# An antibody Fv at the surface of an acyl carrier protein

## The starting interface

The starting design was an antibody Fv set against the helices and connecting loops of an acyl carrier protein from Actinomycetes.

Target: MSERVPTSTRDEVRQRILDWLGEELGDPHITGADNFLELGGHSMMAIELKTRIAREYGLSIGLADLFQRSISVAVARAEDGKATV

Starting design: VH: DVQLQESGPSLVKPSQTLSLTCSVTGDSKSTRALSWIRKFPGNRLEYMGYVLYGGNAGYNPSLKSRISITRDTSKNQYYLDLNSVTTEDTATYYCANRALHYWGQGTLVTVSA VL: DIVLTQSPATLSVTPGNSVSLSCRASQSIIIALHWYQQKSHESPRLLIKYTSTLESGIPSRFSGSGSGTDFTLSINSVETEDFGMYFCQQDLIALKTFGGGTKLEIK

A model of the two together, with the target as the first chain:
């Protein structure tokens, strides 16, 4: 199940998150080593980010990971989407 | 470790502008976005607003016409300007990171004629 | 605007007894509720983040619970160092707000 989302897709997801956060927070220096909350994120942004990534890529990012870990770690720990019918 | 320190006048006259500086030392990644908070004499806390790394700011609607929060990334300093102060603005002013985990020690500002 | 209402305003307790402090939100904030302690002449100190996650270095006698609109901070076996002000704070949206506070004082 987790093997259905390749590593290159996770790299793409990470970069999309960094780009989105850079625009939303006005911070061109965001990297995967940064923490979402320390950058200025808040809970509604986290929920929107989780929803977008699940819809677009089939990855479920944990909100606790997003709040407590680096962006790269949160993406690496994200669960693959549910199996289809 | 990150440290935040507020500085500025302790006494301001009514109708003037209160201007405070927050200086940040240590790990700057925890303070790329910064907040100002004040505590009134009755122990009520008010979140005044924030500034993000790129300079975008958000303000408490109760202060919106009077408040400006800015930053100087070269000095690692953040600024609060509160215009047209009254005695109701007497408070202890704090800077803190956006997550409100690291706080300065606070500075008491009295607005009095 | 998200309003946080704390009760009671003042809570008198003998050291060794346990207490609970209430915070109610004017709308659902899911679990985006944090608790702070502020003692006289000190800056606020984060105790609990996201309803129930204890901040590093905070004694285990502190705990948090709740969701949606109703939240509780519990202190088991209050110690003399625990007296002071307690505030809840929401971060569901960009503009944060604080509750009015509960003063915990010696009985």
């Amino acid at each position: 199940m987790s093997e259905r989302v390749p590593t290159s897709t996770r790299d793409e997801v990470r970069q999309r998150i960094l780009d989105w956060l850079g625009e939303e927070l006005g911070d061109p220096h965001i990297t995967g080593a940064d923490n979402f909350l320390e950058l200025g994120g808040h809970s509604m942004m986290a929920i929107e980010l989780k929803t977008r990534i699940a819809r677009e890529y089939g990855l479920s990012i944990g909100l606790a990971d997003l709040f407590q870990r680096s962006i790269s770690v949160a993406v690496a720990r994200a669960e693959d989407g549910k199996a289809t019918v | 470790d990150v440290q935040l320190q507020e500085s500025g006048p302790s006494l301001v006259k009514p109708s003037q502008t209160l201007s405070l500086t927050c200086s940040v030392t240590g790990d700057s990644k925890s303070t790329r976005a910064l907040s100002w908070i004040r505590k009134f004499p009755g122990n009520r806390l008010e979140y005044m607003g924030y500034v993000l790394y790129g300079g975008n700011a958000g303000y408490n609607p109760s202060l919106k016409s009077r408040i400006s929060i800015t930053r100087d990334t070269s000095k690692n300093q953040y600024y609060l300007d509160l215009n047209s102060v009254t005695t109701e603005d007497t408070a202890t002013y704090y800077c803190a990171n956006r997550a409100l985990h690291y706080w300065g020690q606070g500075t008491l500002v009295t607005v009095s004629a | 605007d998200i309003v946080l209402t704390q009760s009671p305003a003042t809570l008198s307790v003998t050291p060794g007894n346990s207490v609970s402090l209430s915070c109610r939100a004017s709308q659902s904030i899911i679990i985006a509720l944090h608790w702070y302690q502020q003692k006289s002449h000190e800056s606020p100190r984060l105790l609990i983040k996201y309803t129930s996650t204890l901040e590093s270095g905070i004694p285990s006698r502190f705990s948090g619970s709740g969701s949606g609109t109703d939240f509780t901070l519990s202190i088991n076996s209050v110690e003399t160092e625990d007296f002071g002000m307690y505030f809840c704070q929401q971060d569901l949206i960009a503009l944060k707000t604080f509750g009015g506070g509960t003063k915990l004082e010696i009985k």

All structures and binding effects described here were computed, and none is an experimental measurement. Numbering is sequential along each chain. Antibody residues are marked VH or VL, and unmarked residues belong to the target.

VH Arg32 formed salt bridges with Asp27 and Asp34, while CDR-H2 lay along the stretch from Leu25 to His29. In CDR-H3, VH Asn97 hydrogen-bonded to Glu38 and VH Arg98 rested on Gly40. VL Tyr50 covered Leu37 and Phe67, and CDR-L3 made hydrogen bonds with His42, Ser43 and Met44. Each step mutated the incumbent, the best design up to that point, and was compared with it.

## CDR-H1, CDR-H2 and the light-chain loops

Step 1 was VH A33N + VH L52F + VL D91H. VH Ala33 had grazed Glu38, Leu39 and Gly40, VH Leu52 had rested on Leu25, and VL Asp91 had hydrogen-bonded to Ser43 through both backbone and side chain. The calculation strongly disfavored the combination. No reliable binding pose emerged. All the replacements were larger, so crowding was a possible cause.

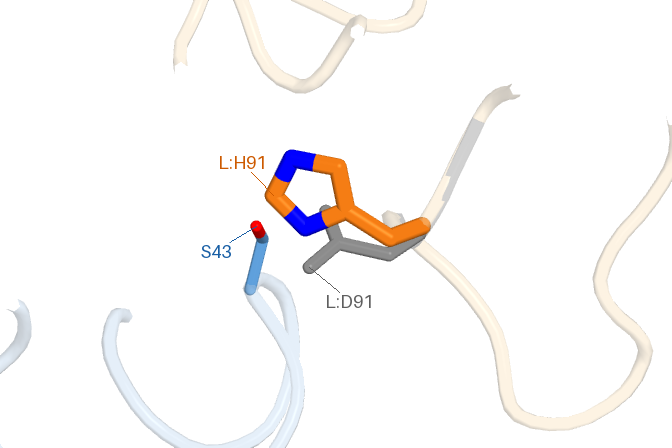
VL D91H beside target Ser43, overlaid on the earlier pose, with the old side chain gray, the new one orange and the target blue. Only one of the repeated predictions is pictured each time, with dashes for its possible hydrogen bonds; some don't hold up in repeat predictions, and the text doesn't count them.

Step 2, VH R32I + VH L52M + VL D91F, again altered the contacts with Leu25 and Ser43, along with the arginine that paired with Asp27 and Asp34 and lay against His29 and Leu39. It came out far behind in the prediction. The variant could not be placed with confidence, plausibly because nonpolar side chains cannot replace salt bridges or hydrogen bonds.

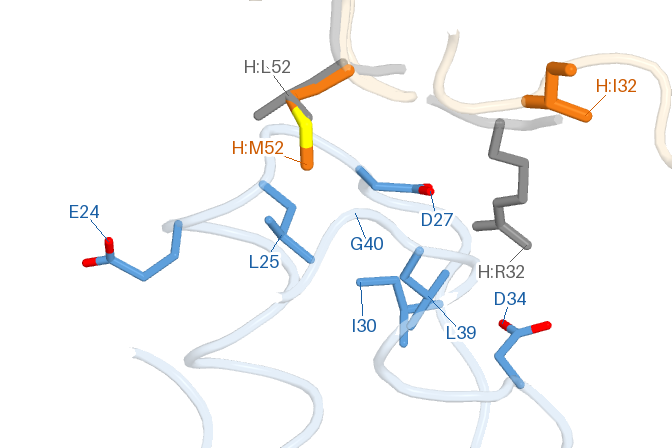
VH R32I + VH L52M, overlaid on the earlier pose, near target Leu25, Asp27, Asp34 and Leu39.

Step 3 made VL L92S + VL I93T in CDR-L3. VL Leu92 had leaned on Met44 and made backbone hydrogen bonds with it and His42, while VL Ile93 only brushed His42. The result was a predicted loss. The pose was uncertain, but small polar side chains probably offered less cover for the hydrophobic Met44.

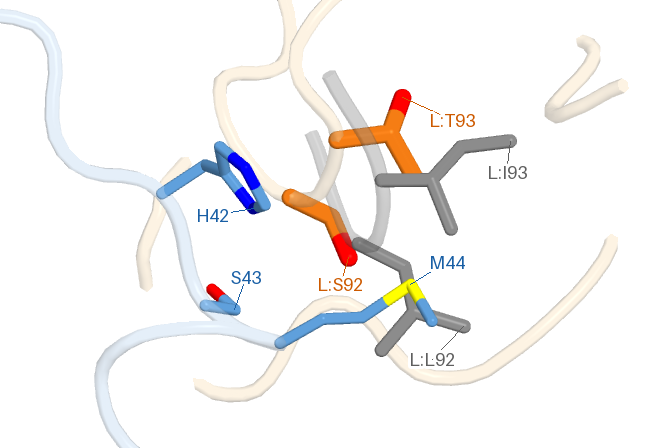
VL L92S + VL I93T with target His42, Ser43 and Met44.

In step 4, VH R32S + VL Y50F changed the partner of Asp27 and Asp34 and the ring over Leu37 and Phe67. The pair was predicted to be very harmful and gave no dependable pose. Loss of the positive charge seemed a likelier cause than loss of the tyrosine hydroxyl, though the two were not separated.

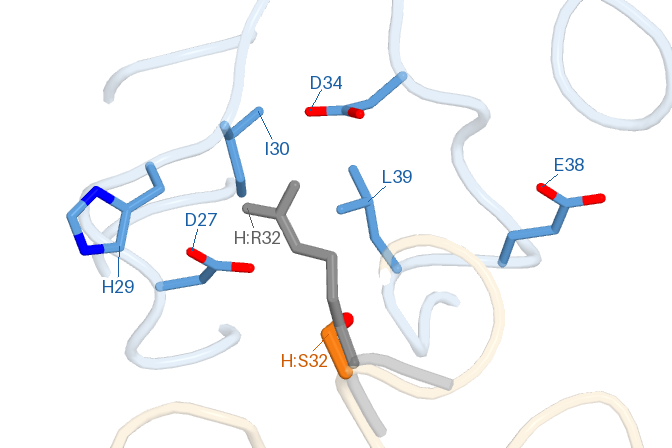
VH R32S among target Asp27, His29, Asp34 and Leu39.

Step 5, VH S30G + VH R32G, replaced a CDR-H1 serine at the edge of Glu38 and the same salt-bridging arginine. A large predicted loss followed, with the binding mode unresolved. Besides removing the charge, the glycines may have loosened the loop.

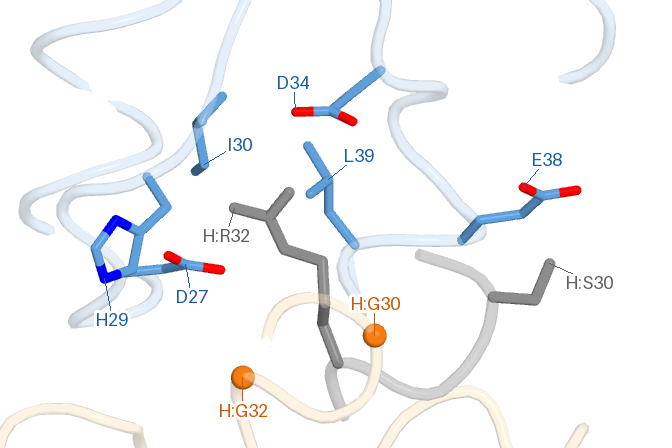
VH S30G + VH R32G near target Asp27, Asp34 and Glu38.

Step 6 combined VH Y53I + VL Y50R + VL D91E. VH Tyr53 had lain across Asp27, Pro28 and His29, hydrogen-bonding to the last, while VL Tyr50 met Leu37 and Phe67 and VL Asp91 met Ser43. The calculation heavily disfavored this set and settled on no trustworthy pose. The missing rings, a charge beside a hydrophobic patch and a longer acid could each have contributed.

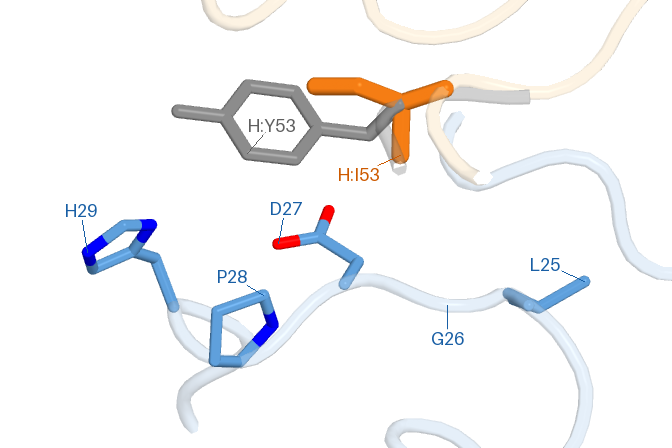
VH Y53I along target residues Leu25 to His29.

Step 7 introduced VH L52E + VL D91N at the contacts with Leu25 and Ser43. It came out behind in the prediction, and its placement was unclear. A carboxylate would be a poor neighbor for Leu25, although neutralizing VL Asp91 may also have mattered.

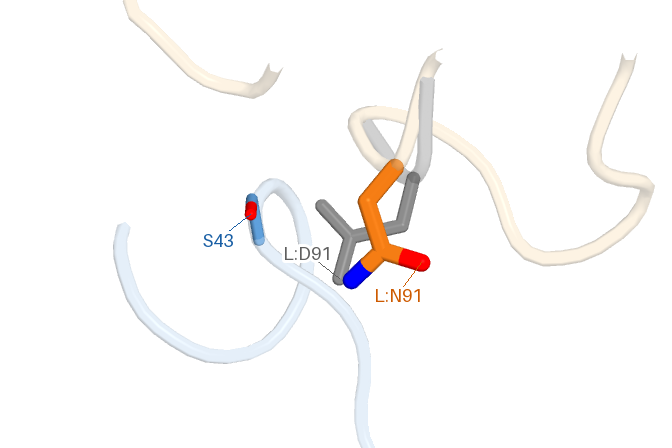
VL D91N, overlaid on the earlier pose, beside target Ser43.

Step 8, VH Y53T + VL Y50W, exchanged the tyrosine spanning Asp27 to His29 and the one covering Leu37 and Phe67. The predicted loss was large, and no firm pose was found. Threonine may have been too short to cover the target loop, or tryptophan too bulky for its site.

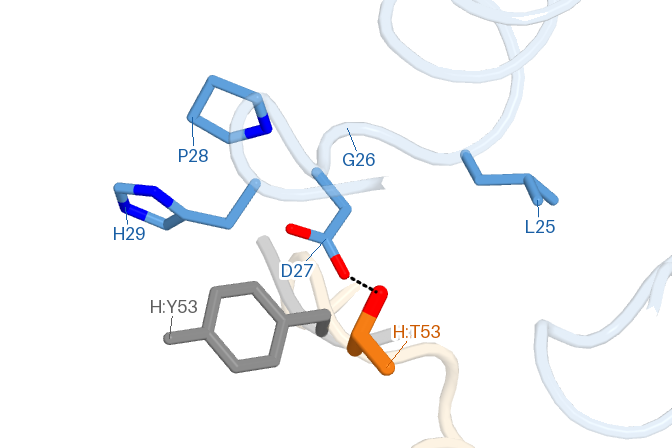
VH Y53T facing target Asp27, Pro28 and His29.

In step 9, VH S30R + VH R32N put arginine at the position skirting Glu38 and removed it from the one pairing with Asp27 and Asp34. The variant fell far behind the incumbent, still the starting design, in the prediction. Its pose was unreliable, suggesting that a nearby positive charge could not stand in for VH Arg32.

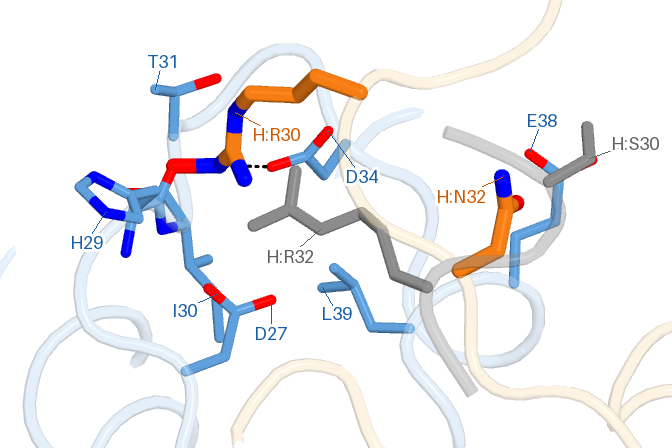
VH S30R + VH R32N near target Asp27, Asp34 and Glu38.

Step 10 was VH K29R + VH Y53H + VL I93L. VH Lys29 had only just reached Asp34 and Glu38, VH Tyr53 had spanned Asp27 to His29, and VL Ile93 had brushed His42. The calculation favored the variant, which became the incumbent.

VH Arg29 formed a salt bridge with Asp34, hydrogen-bonded to Thr31 and touched Ala33 of the target, while VL Leu93 settled against Met44. VH His53 kept only the Asp27 contact. A backbone hydrogen bond appeared between VH Ala33 and Glu38 as that between VH Gly54 and Gly26 disappeared. Added charge pairing and methionine cover probably outweighed the reduced CDR-H2 contact, but no single mutation could be credited.

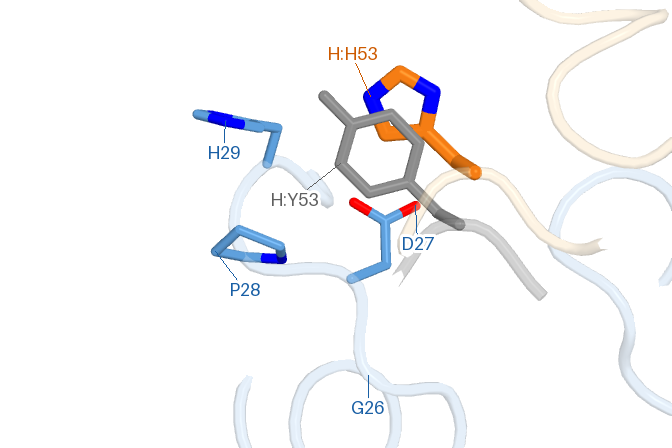
VH Y53H beside target Gly26, Asp27, Pro28 and His29.

## CDR-H3 and the target segment around Glu38

Step 11, VH N97S + VH R98N, changed the residues that had hydrogen-bonded to Glu38 and rested on Gly40, respectively. It produced a predicted gain, and both mutations were carried forward.

VH Ser97 retained the bond to Glu38. VH Asn98 hydrogen-bonded to the Leu37 backbone, and both it and VH Ala99 lay against Glu38 and bonded to it through their own backbones. VH Arg29 traded its contacts with target Thr31 and Ala33 for a bond to the His29 backbone. A short amide may have suited this exposed main chain better than a long arginine.

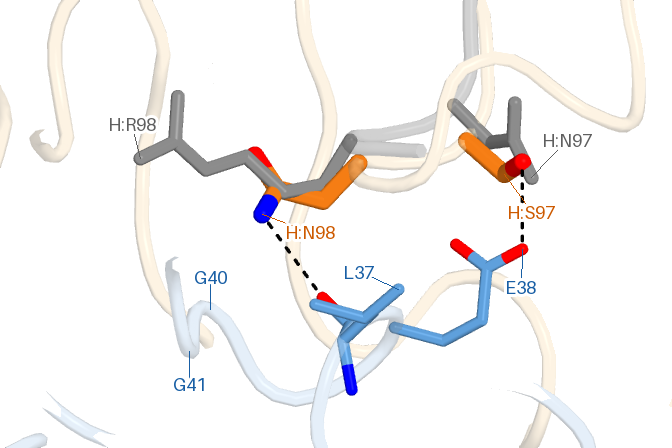
VH N97S + VH R98N with target Leu37, Glu38, Gly40 and Gly41.

## The light-chain edge near Phe67 and Gln68

Step 12 tested VL I30Y + VL T53I. VL Ile30 had made glancing contact with Met44 and Ile47, as had VL Thr53 with Gln68. The pair was predicted to be harmless but offered no clear gain, so the incumbent stayed. VL Ile53 now pressed against Gln68, whereas VL Tyr30 merely grazed Met44. These peripheral changes may have been minor or may have cancelled.

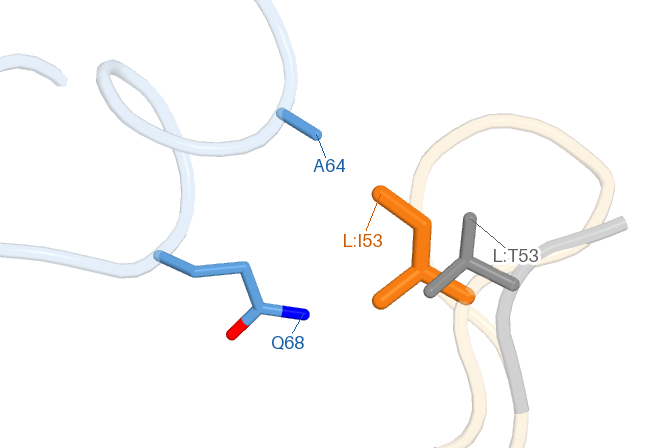
VL T53I near target Ala64 and Gln68.

Step 13, VH S97N + VL Y50H, reverted the serine bonded to Glu38 and replaced the tyrosine over Leu37 and Phe67. It came out ahead in the prediction and became the incumbent.

VL His50 touched Phe67 alone, and VH Asn97 had no persistent target contact. VH Asn98 shifted from Glu38 onto Gly40 and added a hydrogen bond to the Gly41 backbone, while VH Ala99 lost its bond to Glu38. The smaller ring may have let CDR-H3 settle differently, but the contacts did not clearly explain the gain.

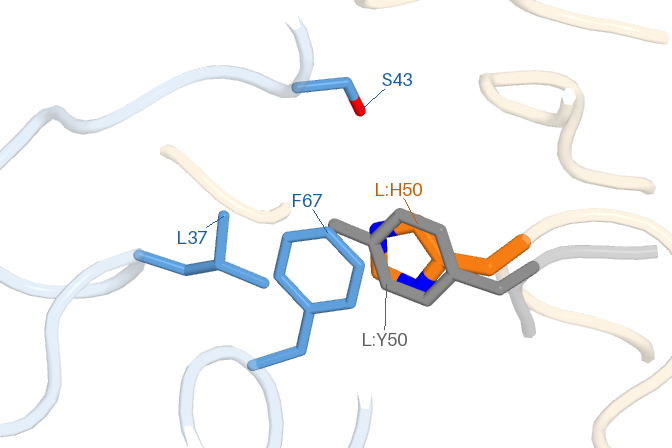
VL Y50H with target Leu37, Ser43 and Phe67.

## The Asp27 loop and the helix at Ser43

Step 14 was VH R32Y + VH H53W + VL L92P. In the incumbent, VH Arg32 formed a salt bridge with Asp27, VH His53 lay against that same aspartate, and VL Leu92 covered Met44 while making backbone bonds with it and His42. The set was predicted to be very harmful.

VH Tyr32 hydrogen-bonded to Asp34 and touched Leu39, and VH Trp53 spread across Asp27, Pro28 and His29. VL Pro92 kept the backbone bonds but no longer covered Met44, and the VL Asp91 side chain lost its bond to Ser43. The broader aromatic contacts apparently could not offset these losses and the missing salt bridge.

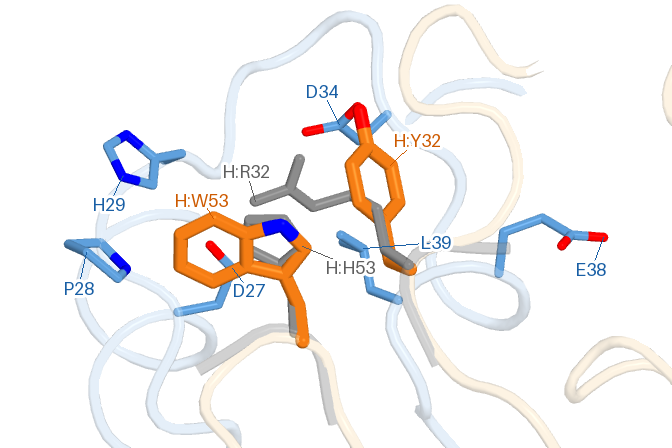
VH R32Y + VH H53W near target Asp27, Pro28, His29, Asp34 and Leu39.

Step 15, VH H53Y + VL D91N, changed the histidine against Asp27 and the aspartate bonded to Ser43. The calculation disfavored it, and the incumbent was retained. VH Tyr53 regained Pro28 and His29, and the bond between VH Gly54 and Gly26 returned. VL Asn91 touched His42 but bonded to Ser43 only through its backbone. Losing the carboxylate, a strong acceptor for a serine hydroxyl, would be consistent with step 7, though this mutation was never tested alone.

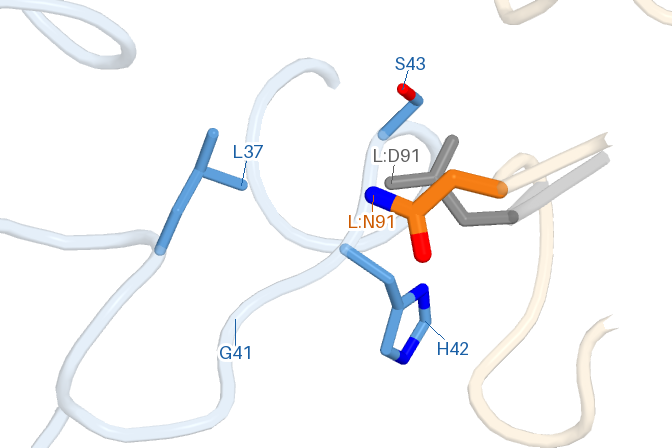
VL D91N among target Leu37, Gly41, His42 and Ser43.

## The interface as a whole

The best design was that of step 13, which came out far ahead of the start in the prediction. Its net changes were VH K29R + VH Y53H + VH R98N + VL Y50H + VL I93L, and its interface was modelled with confidence.

Final design: VH: DVQLQESGPSLVKPSQTLSLTCSVTGDSRSTRALSWIRKFPGNRLEYMGYVLHGGNAGYNPSLKSRISITRDTSKNQYYLDLNSVTTEDTATYYCANNALHYWGQGTLVTVSA VL: DIVLTQSPATLSVTPGNSVSLSCRASQSIIIALHWYQQKSHESPRLLIKHTSTLESGIPSRFSGSGSGTDFTLSINSVETEDFGMYFCQQDLLALKTFGGGTKLEIK

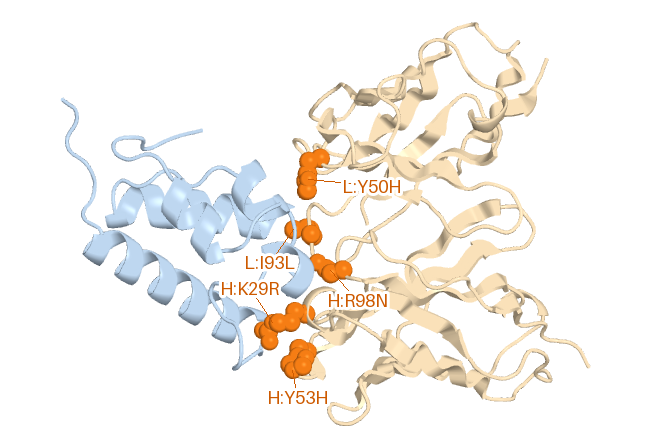
The final complex, with the target pale blue, the Fv pale orange and the side chains that differ from the start as orange spheres.

The predictions favored arginines at VH 29 and VH 32, facing Asp34 and Asp27, and an asparagine at VH 98 bonding to the backbones of Leu37 and Gly41. They also favored keeping an aspartate at VL 91 for Ser43, with leucines at VH 52 against Leu25 and at VL 92 and VL 93 against Met44. Compact histidine rings sufficed at VH 53 and VL 50, against Asp27 and Phe67.

Because mutations always came in groups, these preferences remain inferences. Every set that replaced VH Arg32 brought a large predicted loss, and every set that altered VH Leu52, VL Asp91 or VL Leu92 was disfavored. Sets with a non-aromatic residue at VH 53, or tryptophan there or at VL 50, also fell far behind. Overall, the predictions favored well-placed charges, short hydrogen-bonding side chains and aliphatic cover for Met44 over added aromatic bulk.